A binder for this site on a Paenibacillus response regulator transcription factor had to reconcile two kinds of chemistry. An arginine and a glutamate lay close together on one helix, so a charge placed to attract one risked repelling the other, while the nonpolar side chains around them called for close packing.

The target sequence was: MLSNEYGLSAREIEVLHKLASGLRNQDIAEALFLSEGTVKNYISTIYSKLNVRGRREAIRKARDSGFMDH

The starting binder was this nanobody: QVQLVESGGGLVQAGGSLRLSCAASGSISSNDEMGWYRQAPGKQRELVATIDNNGITDYADSVKGRFTISRDNAKNTVYLQMNSLKPEDTAVYYCRHLQVIRGRLYDYWGQGTQVTVSS

Computed backbone of the complex, before any changes:
Amino acid sequence: MLSNEYGLSAREIEVLHKLASGLRNQDIAEALFLSEGTVKNYISTIYSKLNVRGRREAIRKARDSGFMDH
Amino acid sequence: QVQLVESGGGLVQAGGSLRLSCAASGSISSNDEMGWYRQAPGKQRELVATIDNNGITDYADSVKGRFTISRDNAKNTVYLQMNSLKPEDTAVYYCRHLQVIRGRLYDYWGQGTQVTVSS
């Protein structure tokens, strides 16, 4: 389980799920009732916790762990 | 399934206080976040405060210093202590329980409780 192994909070997993679904930061902010700045901060924290450098790598890591259901 | 029961809303004068409660029942994950959101007439729903299973909190700037979120993990209940209430705090307040079980998100909302702050 990716979230438990890397210490992602439930909120961070929610953001990762939206990001992996293809939403842009503004769309994530609207869906989660957050500012875009707050979303960017969550995304930065997620990249740090997953030890990845960007969106594509984060999504791949999530898929490889079975995090994303179709 | 998780069920959420909210209580504690009502009418209060500006400068007053209210305490909201939301009890969660059902299948509860240890990796969760509980929180309060609000929606005023004609406005979008907004985050008020959240607290995770480790006690880490987050607050909207508009309520910092006035509102305090807390949780009782044994009862799976979240509280929102609202002090120094202003007319602009008038809204329907919704409890939310977000949990992760084996990598899947389960997102639950309460029915909402009305808070009205008179000037």

All structures and binding outcomes described here came from computation rather than measurement. Residues are numbered sequentially along each chain, without an antibody numbering scheme.

In the starting model, the binder's Glu33 and Arg96 formed salt bridges with target Arg11 and Glu14, respectively. Its CDR3 loop lay across target Ala10, Ile13, Glu14 and His17, and its framework covered target Phe33 and Leu34. Each round modified the best design so far, called the template.

The first round placed V100P in CDR3, and predicted binding fell far below that of the template. Val100 had rested against target Ala10 and Ile13, whereas the variant could not be placed reliably. Proline restricts the backbone and removes an amide hydrogen, which may have distorted this stretch of the loop. Valine was retained.

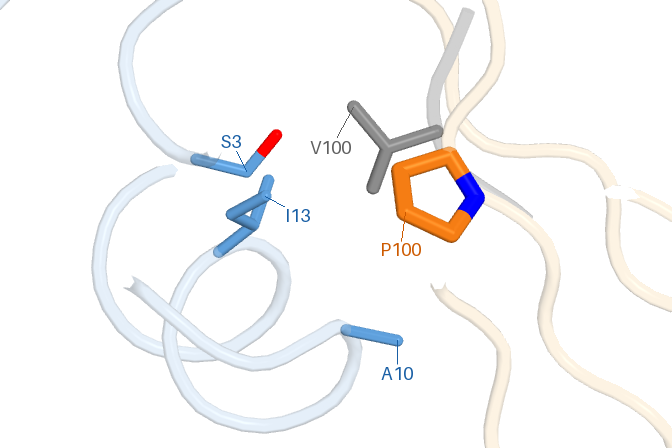
V100P is shown with target Ser3, Ala10 and Ile13, with the old side chain in gray, the new one in orange and target residues in blue. These views use one predicted model apiece and draw its polar contacts as dashes; the discussion ignores those that don't recur across predictions.

The predicted effect of E33D/R96F was much weaker binding. Glu33 in CDR1 and Arg96 in CDR3 had supplied the salt bridges to target Arg11 and Glu14. Aspartate shortens the reach of one charge and phenylalanine removes the other, so either could have been responsible. No dependable complex emerged, and the pair was discarded.

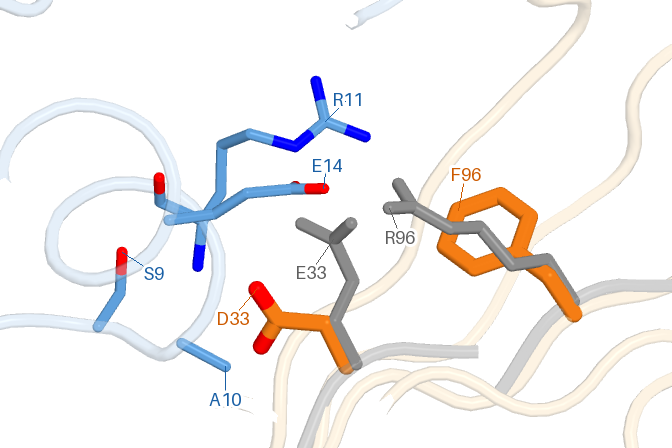
E33D/R96F is shown with target Ala10, Arg11 and Glu14.

Introducing N31S into CDR1 was predicted to lower binding. Asn31 had formed a hydrogen bond to the backbone of target Ala10. Serine was perhaps too small to preserve that bond or offer packing in exchange, although the variant's position remained uncertain. The template stood.

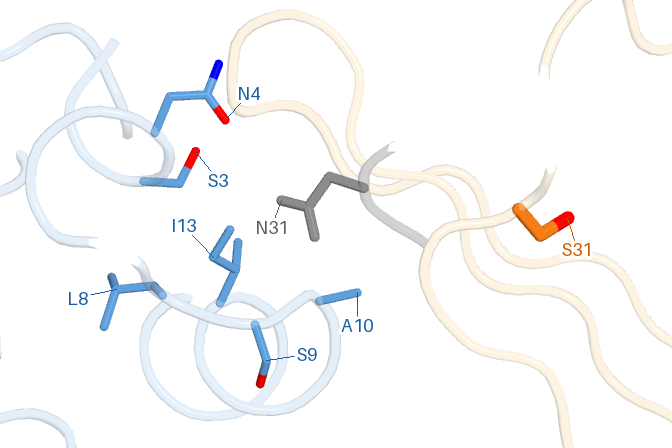
N31S appears beside target Leu8, Ser9 and Ala10.

The L98D/R104N mutant looked like a step backward in the predictions and was set aside. Within CDR3, Leu98 had touched target Ala10 and Glu14, and Arg104 had touched target Asp69. A carboxylate beside Glu14 could have been repelled, but without a trustworthy structure or separate substitutions, this round could not establish the cause.

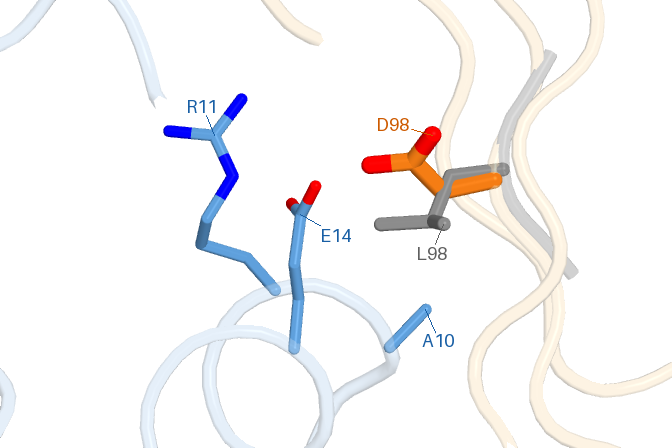
L98D is drawn with target Ala10, Arg11 and Glu14.

With E33R/D107Y in place, the binder was computed to underperform the template by a wide margin, and its binding mode was unresolved. Tyrosine removed the CDR3 charge of Asp107 from beside target Glu14, in principle a relief. Arginine, however, replaced the binder's acidic partner for target Arg11 with a like charge, which plausibly outweighed any benefit. Neither was kept.

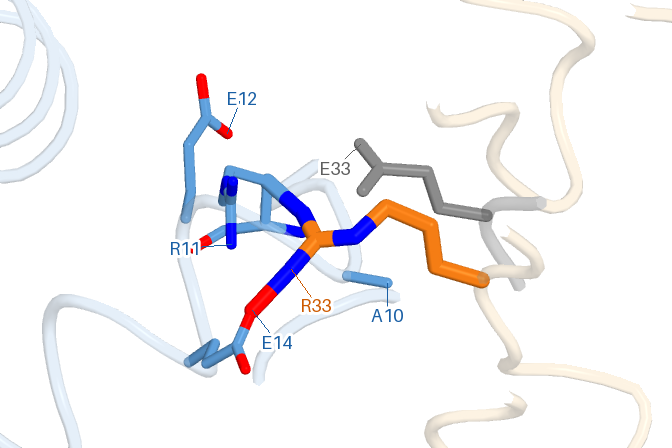
E33R is shown near target Arg11, Glu12 and Glu14.

D32Y on the binder moved predicted binding up, and this design became the template. Both the old and the new CDR1 side chain only grazed target Ala10, so direct contacts did not explain the gain. An effect on loop conformation was one possibility.

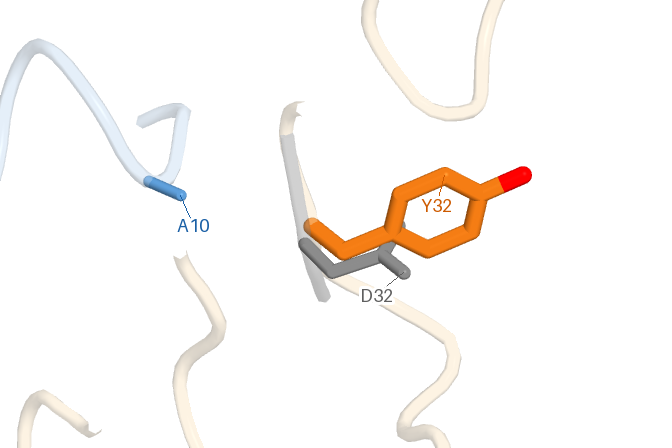
D32Y appears with target Ala10.

The expected effect of Y32G was far weaker binding. Although Tyr32 had scarcely reached target Ala10, removing its side chain left no credible bound arrangement. Glycine may have loosened the loop between the binder's Asn31 and Glu33, both of which engaged the target. Tyrosine stayed.

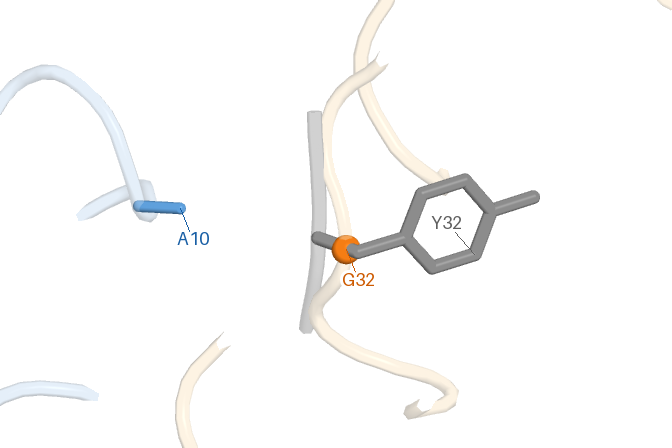
Y32G is drawn beside target Ala10.

Introducing L98W lowered computed binding sharply, and it was rejected. Leucine had fitted against target Ala10 and Glu14, while the tryptophan variant gave no convincing complex. The indole was probably too bulky. Together with the earlier aspartate variant, this suggested a space suited to a medium-sized nonpolar group.

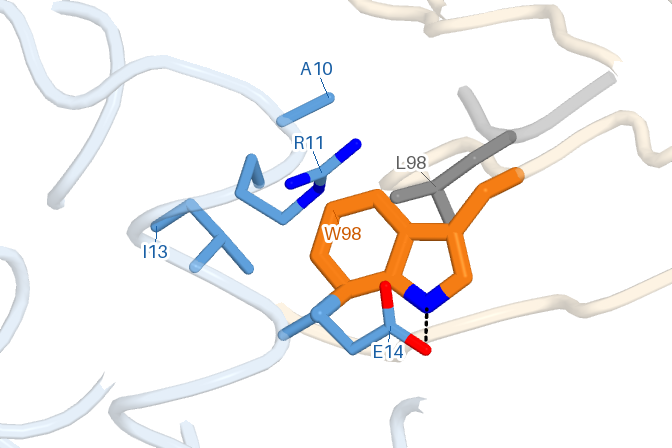
L98W is shown among target Ala10, Arg11, Ile13 and Glu14.

The N31L/G103N mutant emerged as a predicted improvement and became the template. In CDR1, Asn31 had by then been hydrogen-bonded to the backbone of target Leu8 and Ala10; leucine gave up those bonds and lay against Ser3, Ser9 and Ala10. In CDR3, Gly103 had only brushed target Met1 and Phe67, whereas asparagine hydrogen-bonded to the backbone of target Leu2 and Ser65 and pressed against Leu2 and Phe67. Both substitutions added packing, so neither could be credited alone.

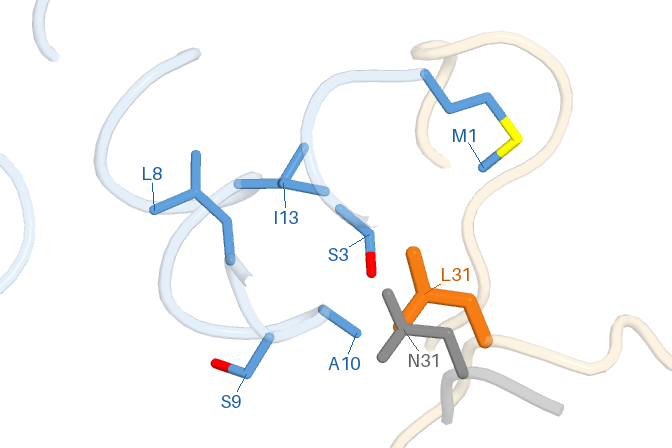
N31L appears with target Ser3, Leu8, Ser9 and Ala10.

With R104N alone, the binder roughly matched the template in predicted binding, and arginine was retained. Arg104 had no persistent target contact in this template, and the asparagine's new contact with target Met68 brought no evident advantage. This tolerance pointed to L98D as the likelier liability in the earlier pair, although the background had since changed.

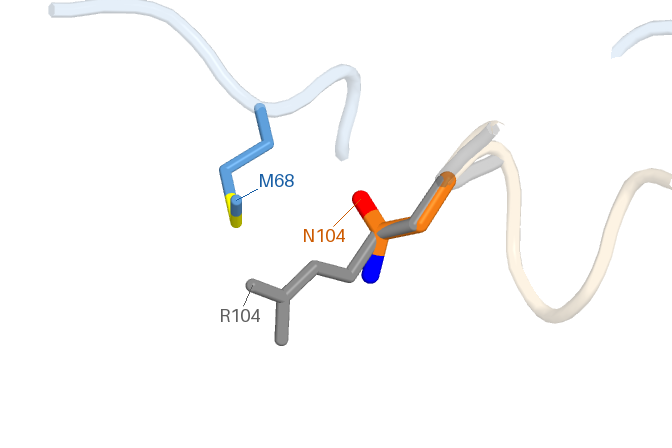
R104N is drawn with target Met68.

L105I in CDR3 left modelled binding essentially flat. Leucine had lain against target Glu14 and His17, and isoleucine kept those contacts while also reaching Ile13. The two isomers apparently served this surface about equally well, and the template was unchanged.

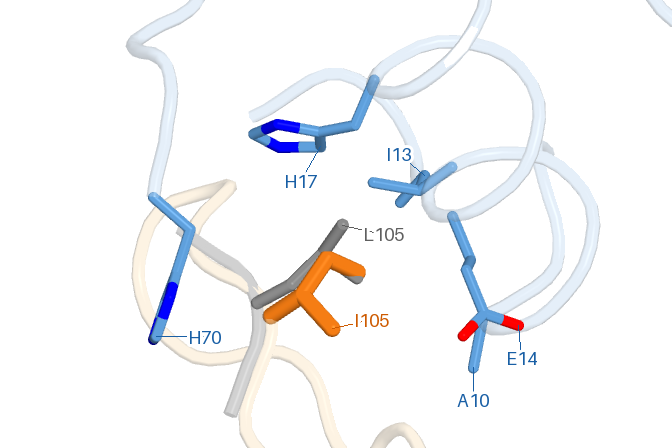
L105I is shown with target Ile13, Glu14 and His17.

The predicted effect of Y32L/V100I was a large loss of binding, and the variant, which lacked a reliable bound structure, was dropped. Tyr32 had been marginal to target Ala10, while Val100 had sat directly against Ala10 and Ile13. Losing the aromatic ring might have unsettled CDR1, or isoleucine's extra carbon might have crowded the target helix; the round could not distinguish these.

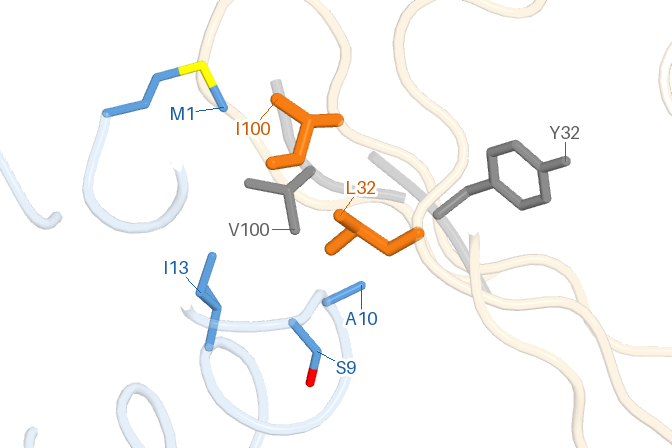
Y32L/V100I appears with target Ser9, Ala10 and Ile13.

Introducing L105P raised predicted binding, and proline entered the template. It met target Glu14 and His17 just as leucine had, so no new partner accounted for the gain. Its ring may have held CDR3 in a shape suited to binding, reducing the entropic cost of association. The contrast with V100P suggested that such restraint depended strongly on its place in the loop.

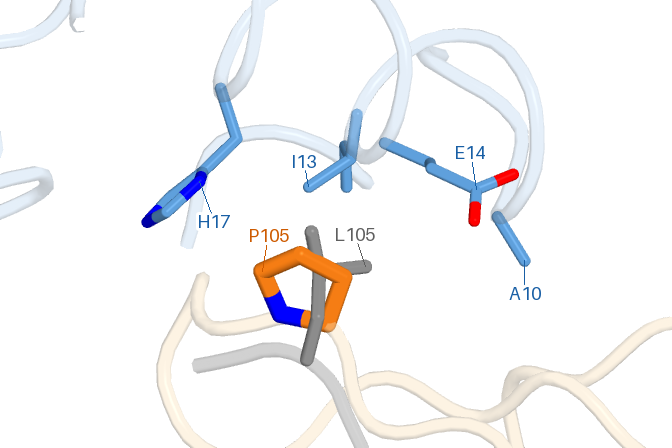
L105P is drawn near target Ile13, Glu14 and His17.

The Y32F mutant looked about even with the template in computed binding, so tyrosine remained. Either ring made only glancing contact with target Ala10. The hydroxyl thus seemed dispensable, and the advantage over aspartate and glycine probably lay in the aromatic ring.

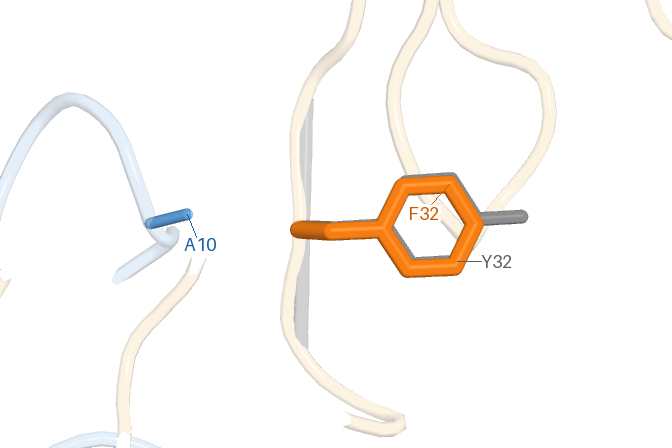
Y32F is shown beside target Ala10.

With N103G/P105I in place, the binder was predicted to underperform the template, which was kept. Glycine formed a backbone hydrogen bond to target His17 but forfeited asparagine's bonds to Leu2 and Ser65 and its packing against Met1, Leu2 and Phe67. Isoleucine touched target Ile13, Glu14 and His17, while the binder's Leu31 lost contact with target Ser3. The lost contacts, the loss of proline's rigidity, or both could have explained the decline.

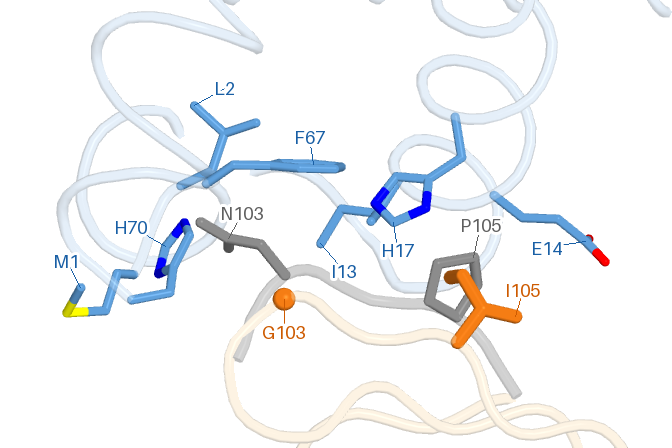
N103G/P105I appears with target Met1, Leu2, Glu14, His17 and Phe67.

After N103F, binding was expected to be neither appreciably stronger nor weaker. Phenylalanine surrendered the hydrogen bonds to target Leu2 and Ser65 but lay against Met1, Leu2, Ser3 and Phe67, and its backbone hydrogen-bonded to target His17. The binder's Leu31 again parted from target Ser3. The new interactions apparently balanced those lost, and asparagine was retained.

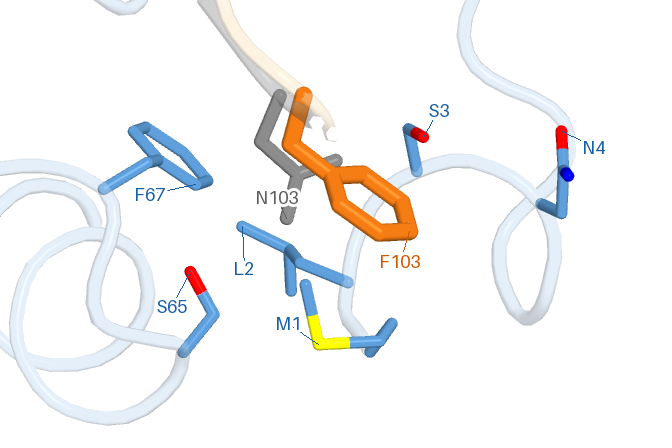
N103F is shown with target Met1, Leu2, Ser3, Ser65 and Phe67.

The best design overall carried N31L/D32Y/G103N/L105P. Its interface was modelled with confidence, and it was predicted to bind far better than the starting nanobody.

Its sequence was: QVQLVESGGGLVQAGGSLRLSCAASGSISSLYEMGWYRQAPGKQRELVATIDNNGITDYADSVKGRFTISRDNAKNTVYLQMNSLKPEDTAVYYCRHLQVIRNRPYDYWGQGTQVTVSS

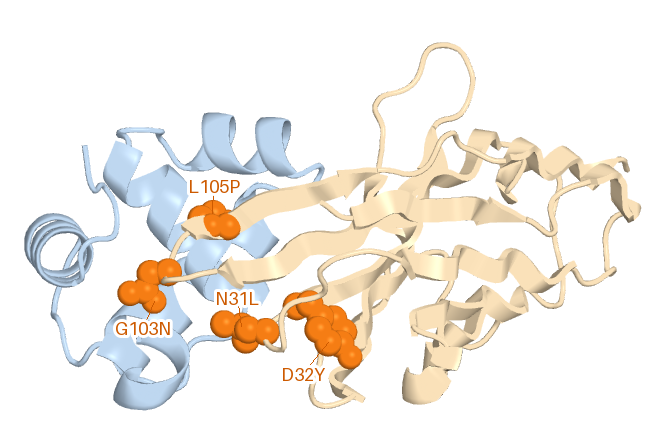
The whole final complex is shown with the target in pale blue, the binder in pale orange and the side chains of N31L/D32Y/G103N/L105P as orange spheres.

The predictions favored a binder that answered target Arg11 with Glu33 and target Glu14 with Arg96, and that fitted the modest aliphatic side chains of Leu98 and Val100 around target Ala10. Framework residues Tyr37, Arg45 and Trp109 covered target Phe33, and Leu47 met target Leu34, although none of these was varied. Around that core, the preferred binder had an aromatic ring at position 32 and proline at 105, both perhaps acting through loop shape. It also paired leucine at 31 with a side chain at 103, either amide or aromatic, that reached target Leu2 and Phe67. The binder substitutions to avoid were serine at 31, glycine at 32, tryptophan at 98 and proline at 100. On the less direct evidence of paired substitutions, the predictions also disfavored an acid at 98 and disturbance of the salt bridges.